# Nanobody variants against a SnoaL-like domain-containing protein

The target is a SnoaL-like domain-containing protein from Bacteroidota.

Target sequence: MSPKELLIQFYESDIVNNLDLVEQFYHKDCELHWNSSKDFKILKYKDILDFFKNINNSYVSLRYEVSHLLEEGSYVTSRHTVYARTIENDDEETPLAHYISIWEVKDNKLYRGYQMSQLTNDKAIQSNSFSEIKV

Starting nanobody, numbered sequentially along the chain: QVQLQESGGGLVQPGGSLRLSCAASGFTSSLDVMSWVRQAPGEGREWVSSIMEFFDTTYYADSVKGRFTIARDNVKNTLYLLMDSLKSDDTAVYYCARGGPRSVRSDSWGQGTQVTVSS

Backbone model:
């Protein structure tokens, strides 16, 4: 399975509601290096489990809207926006953040992630090209 | 290990306001969901509000929507609950905790802070 196909499967999965899927998609020795609007973090496998537990406590669903998905060797790069429905208001989907993610795939699992994200509610970002590109 | 200490409770008249604080000692992450839970005399614990600060997401129980505001100060490692338009039904011991409406971690309970709303 290609790195691109793996990432598509992950994006299309219902991982928010099926935490067993973390083992399916993430390598046990994984690291996610995440620069965000809030801070920089390195998440290991247990931190990924905790992250999705917190996501499950916050959101009913996540949807990945991808503008670019580029593969080279064992690497896949994804430019996307994550949309969510909250537990409190599951009638509306709202954008959470815009992402650039680079993943190295090992043993058909996400092994090394390097990503930046920017919150969509940042007032400095009133418009963007994420949704315009993905038609 | 995270230890949580609630404060800011007291006696207030109906329609009044209070600000509760929860000081955390030890490490908490902006990725953690943090919550306020309350327990009235003779009742079970009721989830009140949660915050997932990393994505600027806040949640409220229907009974407190529009009256309560949750906030988190990561620099001070402190969680707040601003309570406005208090009712007698809000009388309870208030606790802060790690976790959200679906699961709250029992290893993070503090002593709580008493809020009493009476005329």
């Amino acid at each position: 399975m290609s790195p691109k196909e793996l990432l598509i499967q992950f994006y299309e999965s219902d991982i928010v509601n099926n935490l067993d899927l973390v083992e399916q998609f993430y390598h046990k020795d994984c690291e996610l290096h995440w620069n965000s609007s809030k801070d920089f973090k390195i998440l290991k496998y247990k931190d990924i489990l905790d992250f999705f537990k917190n996501i499950n406590n916050s959101y009913v669903s996540l949807r990945y809207e991808v503008s670019h998905l580029l593969e080279e060797g064992s690497y896949v790069t994804s430019r996307h926006t994550v949309y969510a429905r909250t537990i409190e208001n599951d009638d509306e989907e709202t954008p959470l953040a815009h992402y650039i993610s680079i993943w190295e795939v090992k043993d058909n699992k996400l092994y090394r992630g390097y990503q930046m994200s920017q919150l969509t509610n940042d007032k400095a970002i009133q418009s963007n090209s994420f949704s315009e590109i993905k038609v | 290990q995270v230890q949580l200490q609630e404060s800011g409770g007291g006696l207030v008249q109906p329609g009044g306001s209070l600000r509760l604080s929860c000081a955390a000692s030890g490490f908490t992450s902006s990725l953690d969901v943090m919550s306020w839970v309350r327990q009235a005399p003779g009742e079970g614990r009721e989830w009140v509000s949660s915050i997932m600060e990393f994505f600027d997401t806040t949640y409220y129980a229907d009974s407190v929507k529009g009256r309560f505001t949750i906030a988190r100060d990561n620099v001070k490692n402190t969680l707040y609950l601003l309570m406005d338009s208090l009712k007698s039904d809000d009388t309870a011991v208030y606790y802060c905790a790690r976790g959200g409406p679906r699961s709250v971690r029992s290893d993070s309970w503090g002593q709580g802070t008493q809020v009493t709303v009476s005329s």

All structures are predicted, and every statement about binding is inferred from them rather than measured.

## M to F at position 52

Computed for M to F at position 52: much tighter binding to the target. In CDR2, the methionine touches only target S58, whereas phenylalanine also reaches target N54, I55 and Y59. The broad, rigid ring probably covers the end of this helix better than a flexible chain. This variant becomes the parent.

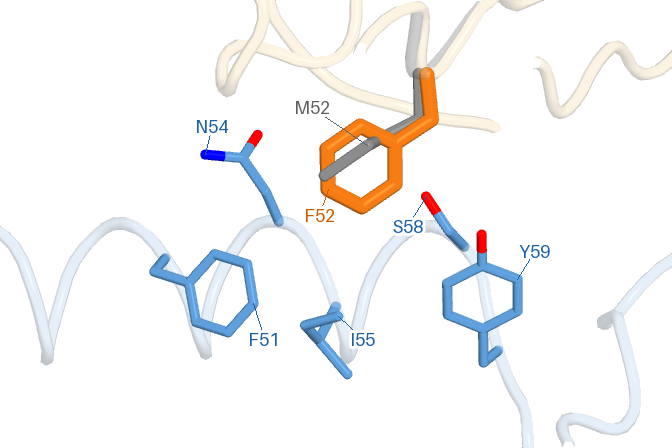
M to F at position 52, with the old side chain gray, the new one orange, and target F51, N54, I55, S58 and Y59 blue. Here and below, any dashes link polar atoms that lie close in one sampled model; a bond that most other predictions lack is treated as absent in the text.

## S to Y at position 103

With S to Y at position 103, predicted binding comes out stronger than for the parent. This CDR3 residue keeps its backbone hydrogen bond to target N57 and now also packs against it, while binder R102 gains a backbone hydrogen bond to the same asparagine. The ring may steady the loop against the helix. The mutation is carried forward.

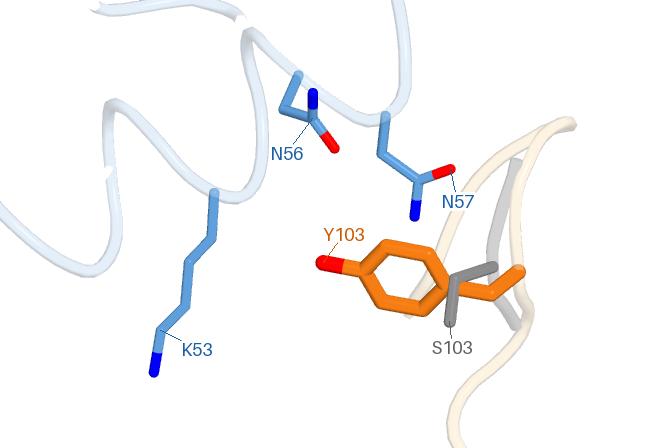
S to Y at position 103, beside target K53, N56 and N57.

## S to D at position 30 and F to E at position 54

In silico, S to D at position 30 with F to E at position 54 should raise affinity. In CDR1, a serine that only grazes the target gives way to a salt bridge with target K41. In CDR2, glutamate retains the phenylalanine's packing against target W34 and K38, hydrogen-bonds to S36 and also pairs with K41. These attractions apparently outweigh the closeness of both acids to target D39, although neither mutation is tested alone. Both enter the parent.

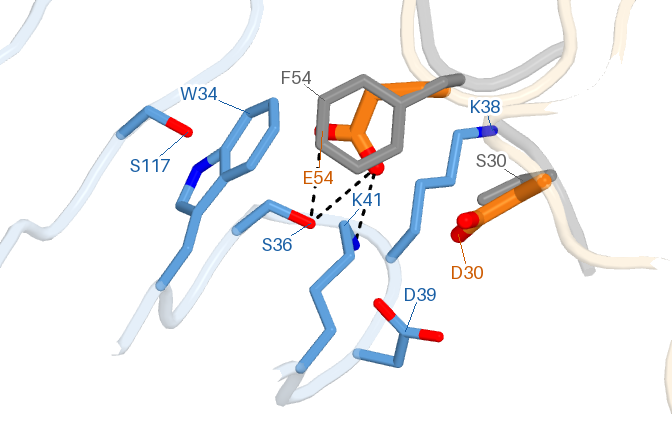
S to D at position 30 and F to E at position 54, near target W34, S36, K38, D39 and K41.

## Y to S at position 59

Computed for Y to S at position 59: essentially unaltered binding. The CDR2 tyrosine hydrogen-bonds to the backbone of target S58 and lies against S58, T86 and E88. Serine keeps only the E88 contact, but new packing by binder F55, K65 and R102 may compensate. The parent keeps its tyrosine.

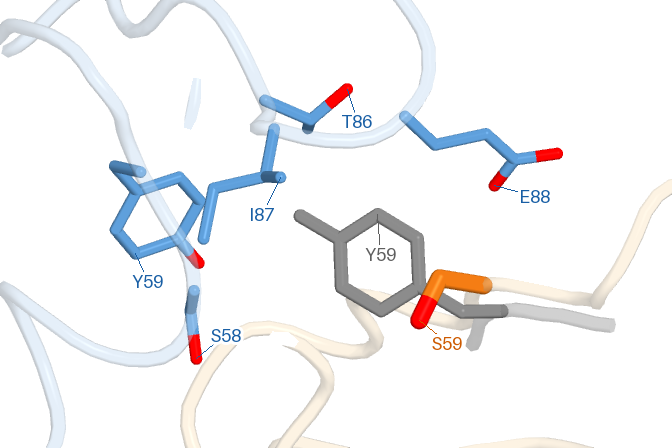
Y to S at position 59, with target S58, T86 and E88.

## F to L at position 55

With F to L at position 55, modelled binding is far weaker than for the parent. The CDR2 phenylalanine sits in a hydrophobic patch formed by target W34, F51 and L96. Leucine loses both aromatic partners and meets target T94 and L96 in a shifted pose. Hydrophobicity alone seems insufficient without the ring's size and shape, and F55 is retained.

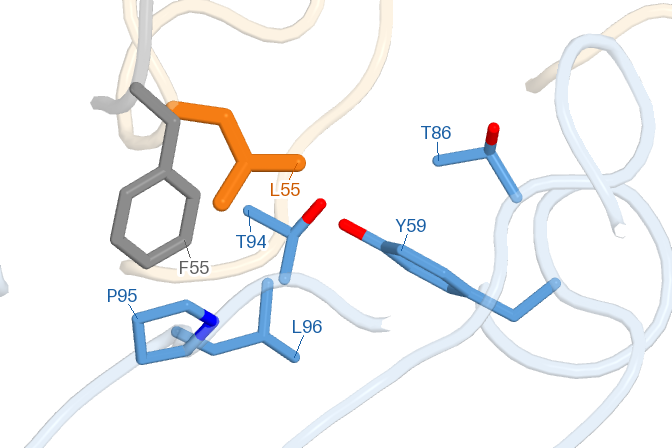
F to L at position 55, with the old binder overlaid on the new pose near target T94 and L96.

## E to I at position 54

In silico, E to I at position 54 should lower affinity. Isoleucine still touches target W34 but cannot make the hydrogen bond to S36 or the salt bridge to K41, and packing against K38 also goes. This site evidently rewards polar interactions as well as packing. The parent is unchanged.

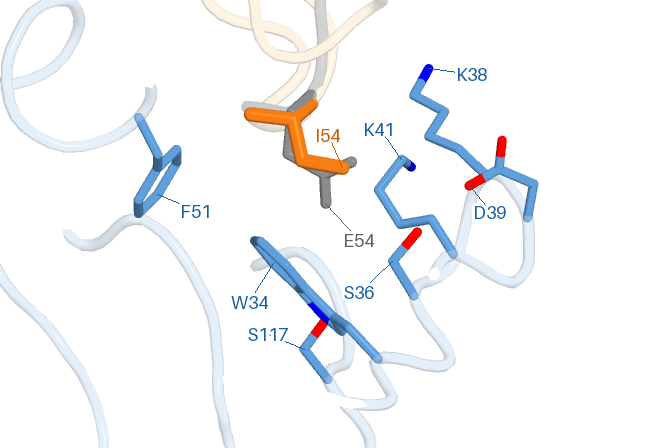
E to I at position 54, among target W34, S36, K38 and K41.

## E to H at position 54

Computed for E to H at position 54: much weaker binding. Histidine makes no lasting target contact, the pose moves, and binder L31 leaves target W34 and K41. A mostly neutral ring cannot replace the carboxylate, which may help position CDR1 too. The glutamate stays.

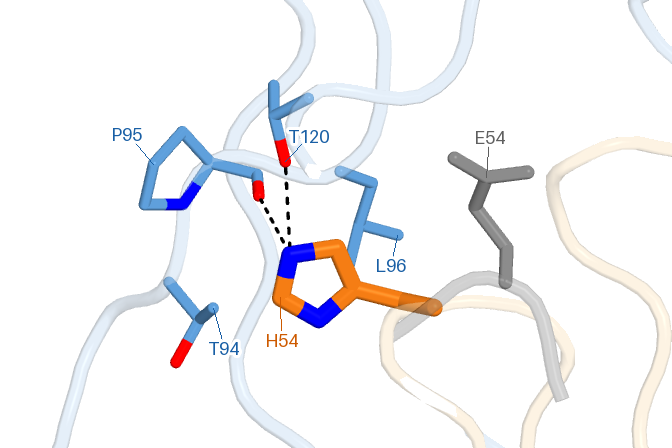
E to H at position 54, with the old binder overlaid on the new pose near target T94, P95, L96 and T120.

## D to F at position 56

With D to F at position 56, predicted binding comes out weaker than for the parent. The CDR2 aspartate forms a salt bridge with target K38, whereas phenylalanine finds no stable partner. Losing a charge pair without gaining packing plausibly explains the decline, and the mutation is dropped.

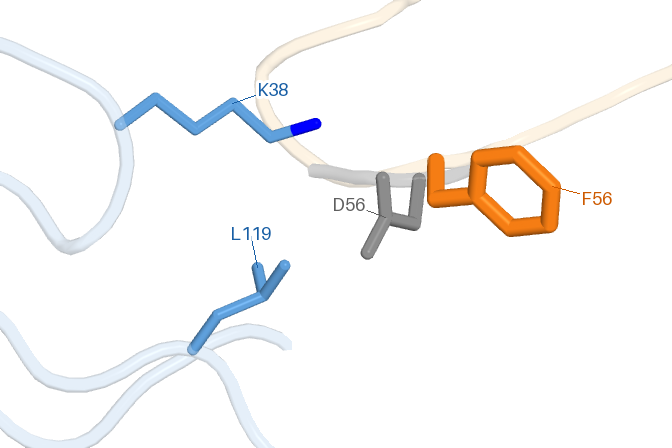
D to F at position 56, with target K38 and L119.

## E to D at position 53 and Y to R at position 59

In silico, E to D at position 53 with Y to R at position 59 should lower affinity sharply. The shorter CDR2 acid preserves the salt bridge and backbone hydrogen bond to target K38. Arginine trades the tyrosine's hydrogen bond to target S58 for one to N57 and pairs with E88, while binder framework residue K65 loses its own E88 bridge. Competition between the two cations is possible, but the mutations' effects cannot be separated. Neither is kept.

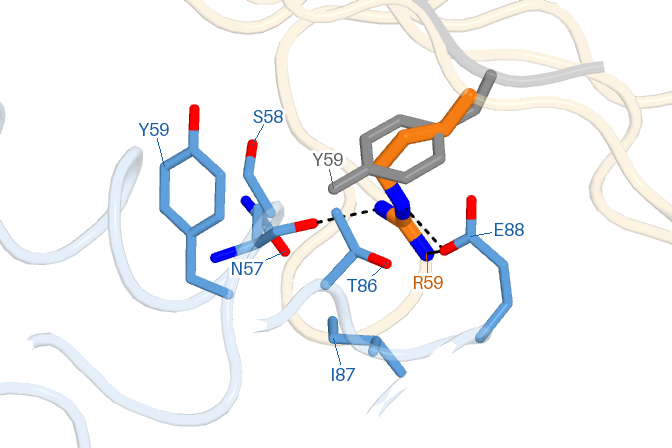
Y to R at position 59, beside target N57, S58, I87 and E88.

## Y to N at position 103

Computed for Y to N at position 103: much weaker binding. Asparagine only brushes target N57, losing the tyrosine's packing and backbone hydrogen bond. Binder R102 also loses hydrogen bonds to target N57 and Y59, suggesting that the ring supports this stretch of CDR3. The parent stands.

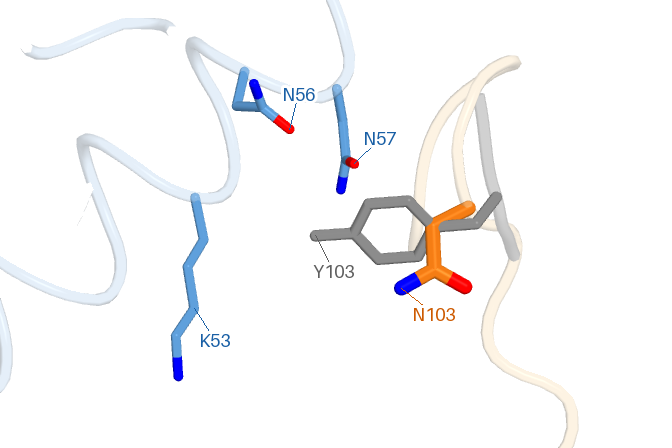
Y to N at position 103, near target K53, N56 and N57.

## Y to I at position 103

With Y to I at position 103, modelled binding falls far below that of the parent. Isoleucine hardly meets target N57, and binder F52 loses its packing against target N54 and S58. A branched aliphatic chain appears to be a poor substitute for a flat ring here, so tyrosine remains.

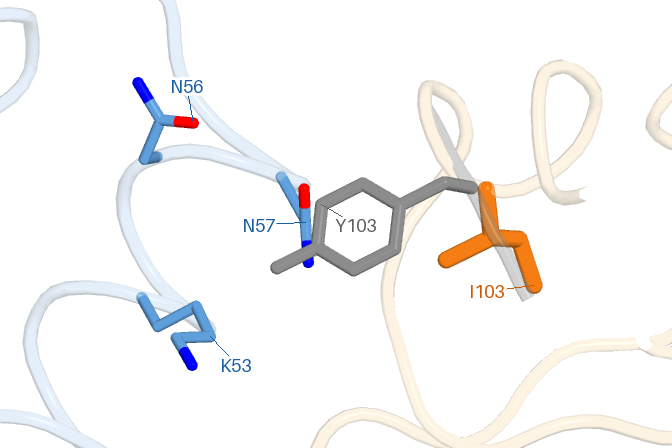
Y to I at position 103, with target K53, N56 and N57.

## R to K at position 102

In silico, R to K at position 102 should not appreciably alter affinity. Lysine preserves this CDR3 residue's hydrogen bonds to target N56, N57 and Y59 and its packing against N57 and I87. Either long, cationic donor seems to suit the target's backbone carbonyls. The parent keeps arginine.

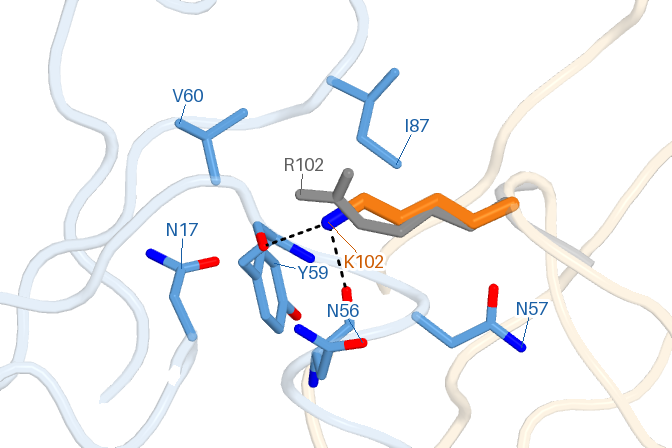
R to K at position 102, among target N56, N57, Y59 and I87.

## E to R at position 54 and T to D at position 57

Computed for E to R at position 54 with T to D at position 57: much weaker binding. The nanobody adopts a different pose, with arginine against target L96 in place of the glutamate's partners. Aspartate loses the CDR2 threonine's hydrogen bond and packing with target Y59. Repulsion of arginine by target K38 and K41 may contribute, though either mutation could be responsible. Both are discarded.

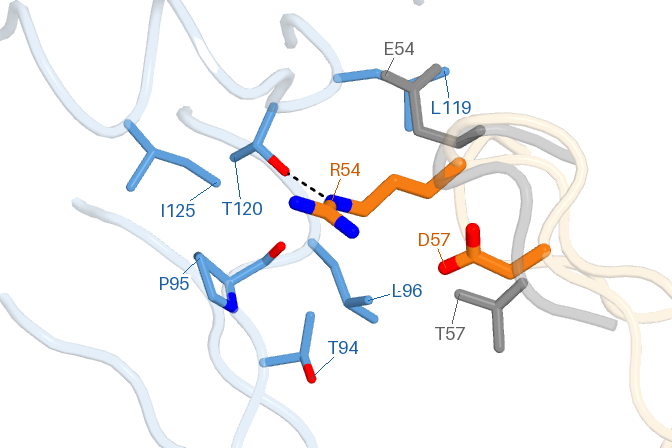
E to R at position 54 and T to D at position 57, with the old binder overlaid on the new pose near target L96 and L119.

## F to Y at position 52 and R to K at position 102

With F to Y at position 52 and R to K at position 102, predicted binding is far weaker than for the parent. In a shifted pose, tyrosine leaves target N54 and I55 and hydrogen-bonds to S58 and E88, while lysine loses hydrogen bonds to target N57 and Y59. Because lysine alone is tolerated, the added hydroxyl is the likelier cause, perhaps because it fits poorly where phenylalanine sits. Neither mutation is adopted.

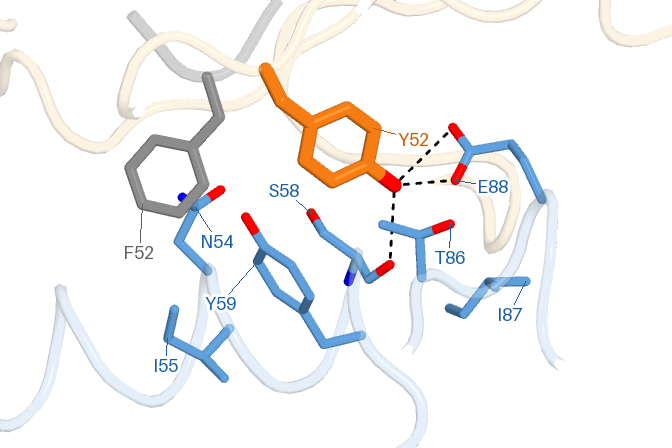
F to Y at position 52, with target N54, I55, S58, Y59 and E88.

## D to N at position 32

In silico, D to N at position 32 should lower affinity. Both residues make only marginal contact with the target, so their own interactions do not explain the result. The effect may be indirect: elsewhere in CDR1, L31 loses target W34 and K41, and D30 approaches the like-charged target D50. The aspartate is retained.

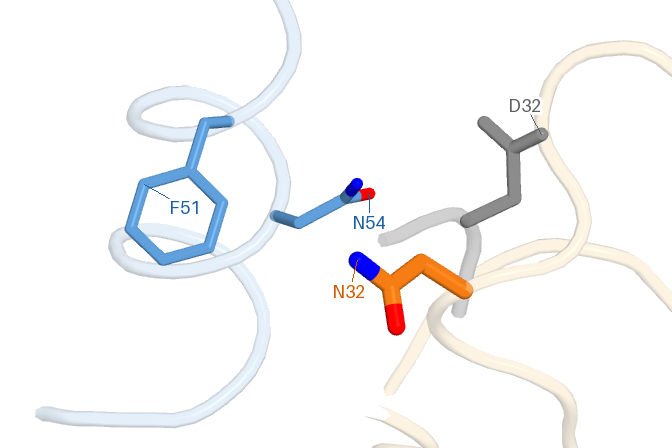
D to N at position 32, near target F51 and N54.

## F to E at position 55

Computed for F to E at position 55: much weaker binding. Glutamate abandons target W34, F51 and L96 for N121 as the pose shifts. Burying a charge in that hydrophobic patch would probably be costly. The parent is unchanged.

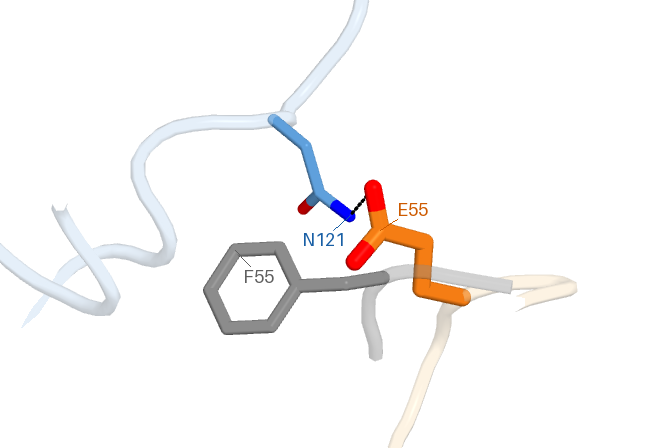
F to E at position 55, with the old binder overlaid on the new pose beside target N121.

## V to P at position 33 and Y to N at position 103

With V to P at position 33 and Y to N at position 103, modelled binding comes out weaker than for the parent. In CDR1, proline, which has no amide hydrogen, still rests against target N54 but loses the valine's backbone hydrogen bond. Asparagine keeps the backbone bond to target N57 without the ring's packing. The decline is milder than with asparagine alone, so proline may partly compensate, perhaps through new hydrogen bonds from binder D32 and G100. The pair is not kept.

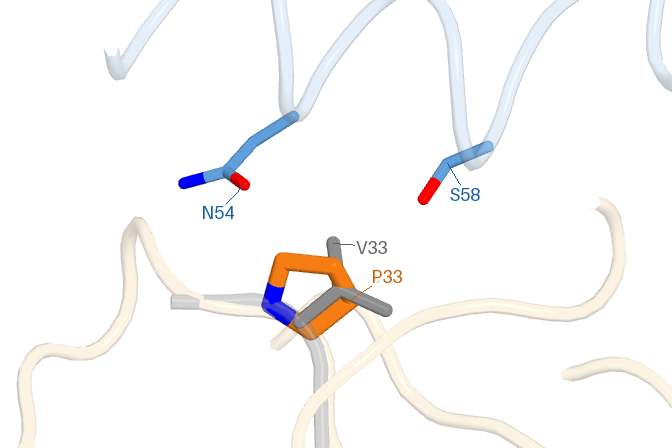
V to P at position 33, beside target N54 and S58.

## T to I at position 57

In silico, T to I at position 57 should lower affinity greatly. Threonine both packs against and hydrogen-bonds to target Y59, whereas isoleucine touches target T86 instead. Binder E53 also loses its backbone bond to target K38, and binder F55 its contact with target W34. Both side chains are β-branched, which points to the lost hydroxyl or the added bulk. Threonine stays.

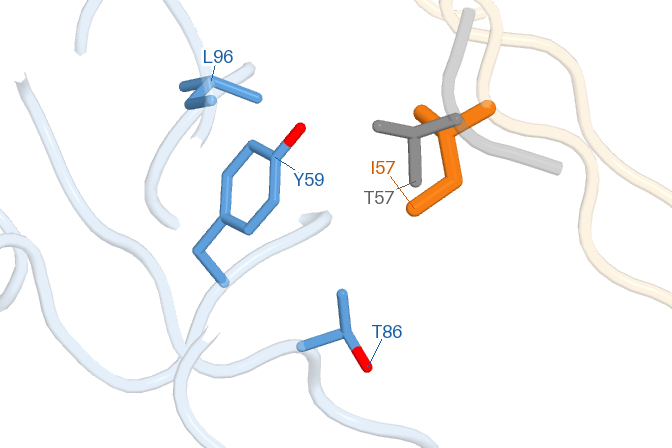
T to I at position 57, with target Y59, T86 and L96.

## Final design and target preferences

The best design combines M to F at position 52, S to Y at position 103, S to D at position 30 and F to E at position 54. It is predicted to bind much more tightly than the starting nanobody, through a confidently modelled interface.

Final sequence: QVQLQESGGGLVQPGGSLRLSCAASGFTSDLDVMSWVRQAPGEGREWVSSIFEEFDTTYYADSVKGRFTIARDNVKNTLYLLMDSLKSDDTAVYYCARGGPRYVRSDSWGQGTQVTVSS

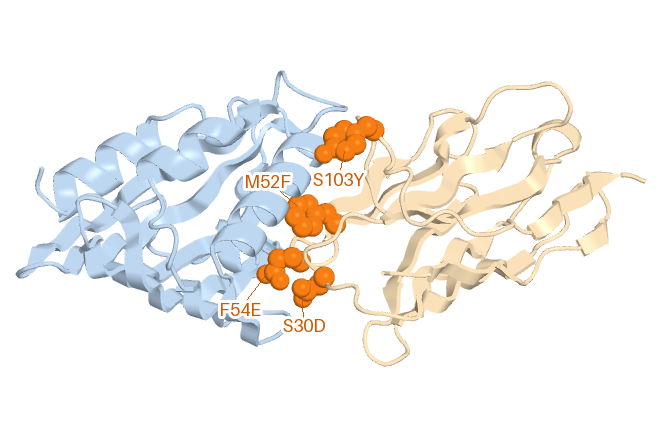
The final complex, with the target pale blue, the binder pale orange and side chains that differ from the start as orange spheres.

The predictions favor three aromatic binder residues: F52 against the target helix from N54 to S58, F55 in the patch of target W34, F51 and L96, and Y103 on target N57. They also favor acids facing the target's lysines, with binder D30 and E54 pairing with K41, and binder E53 and D56 with K38. Binder L31 and V33 hold target N54 through backbone hydrogen bonds, and the small, polar binder T57 suits target Y59.

Binder position 102 accepts arginine or lysine, and position 59 tyrosine or serine, with little predicted difference. The models argue against non-aromatic residues at 55 or 103, removing the acids at 32, 54 or 56, isoleucine at 57 and, probably, a hydroxyl on the ring at 52.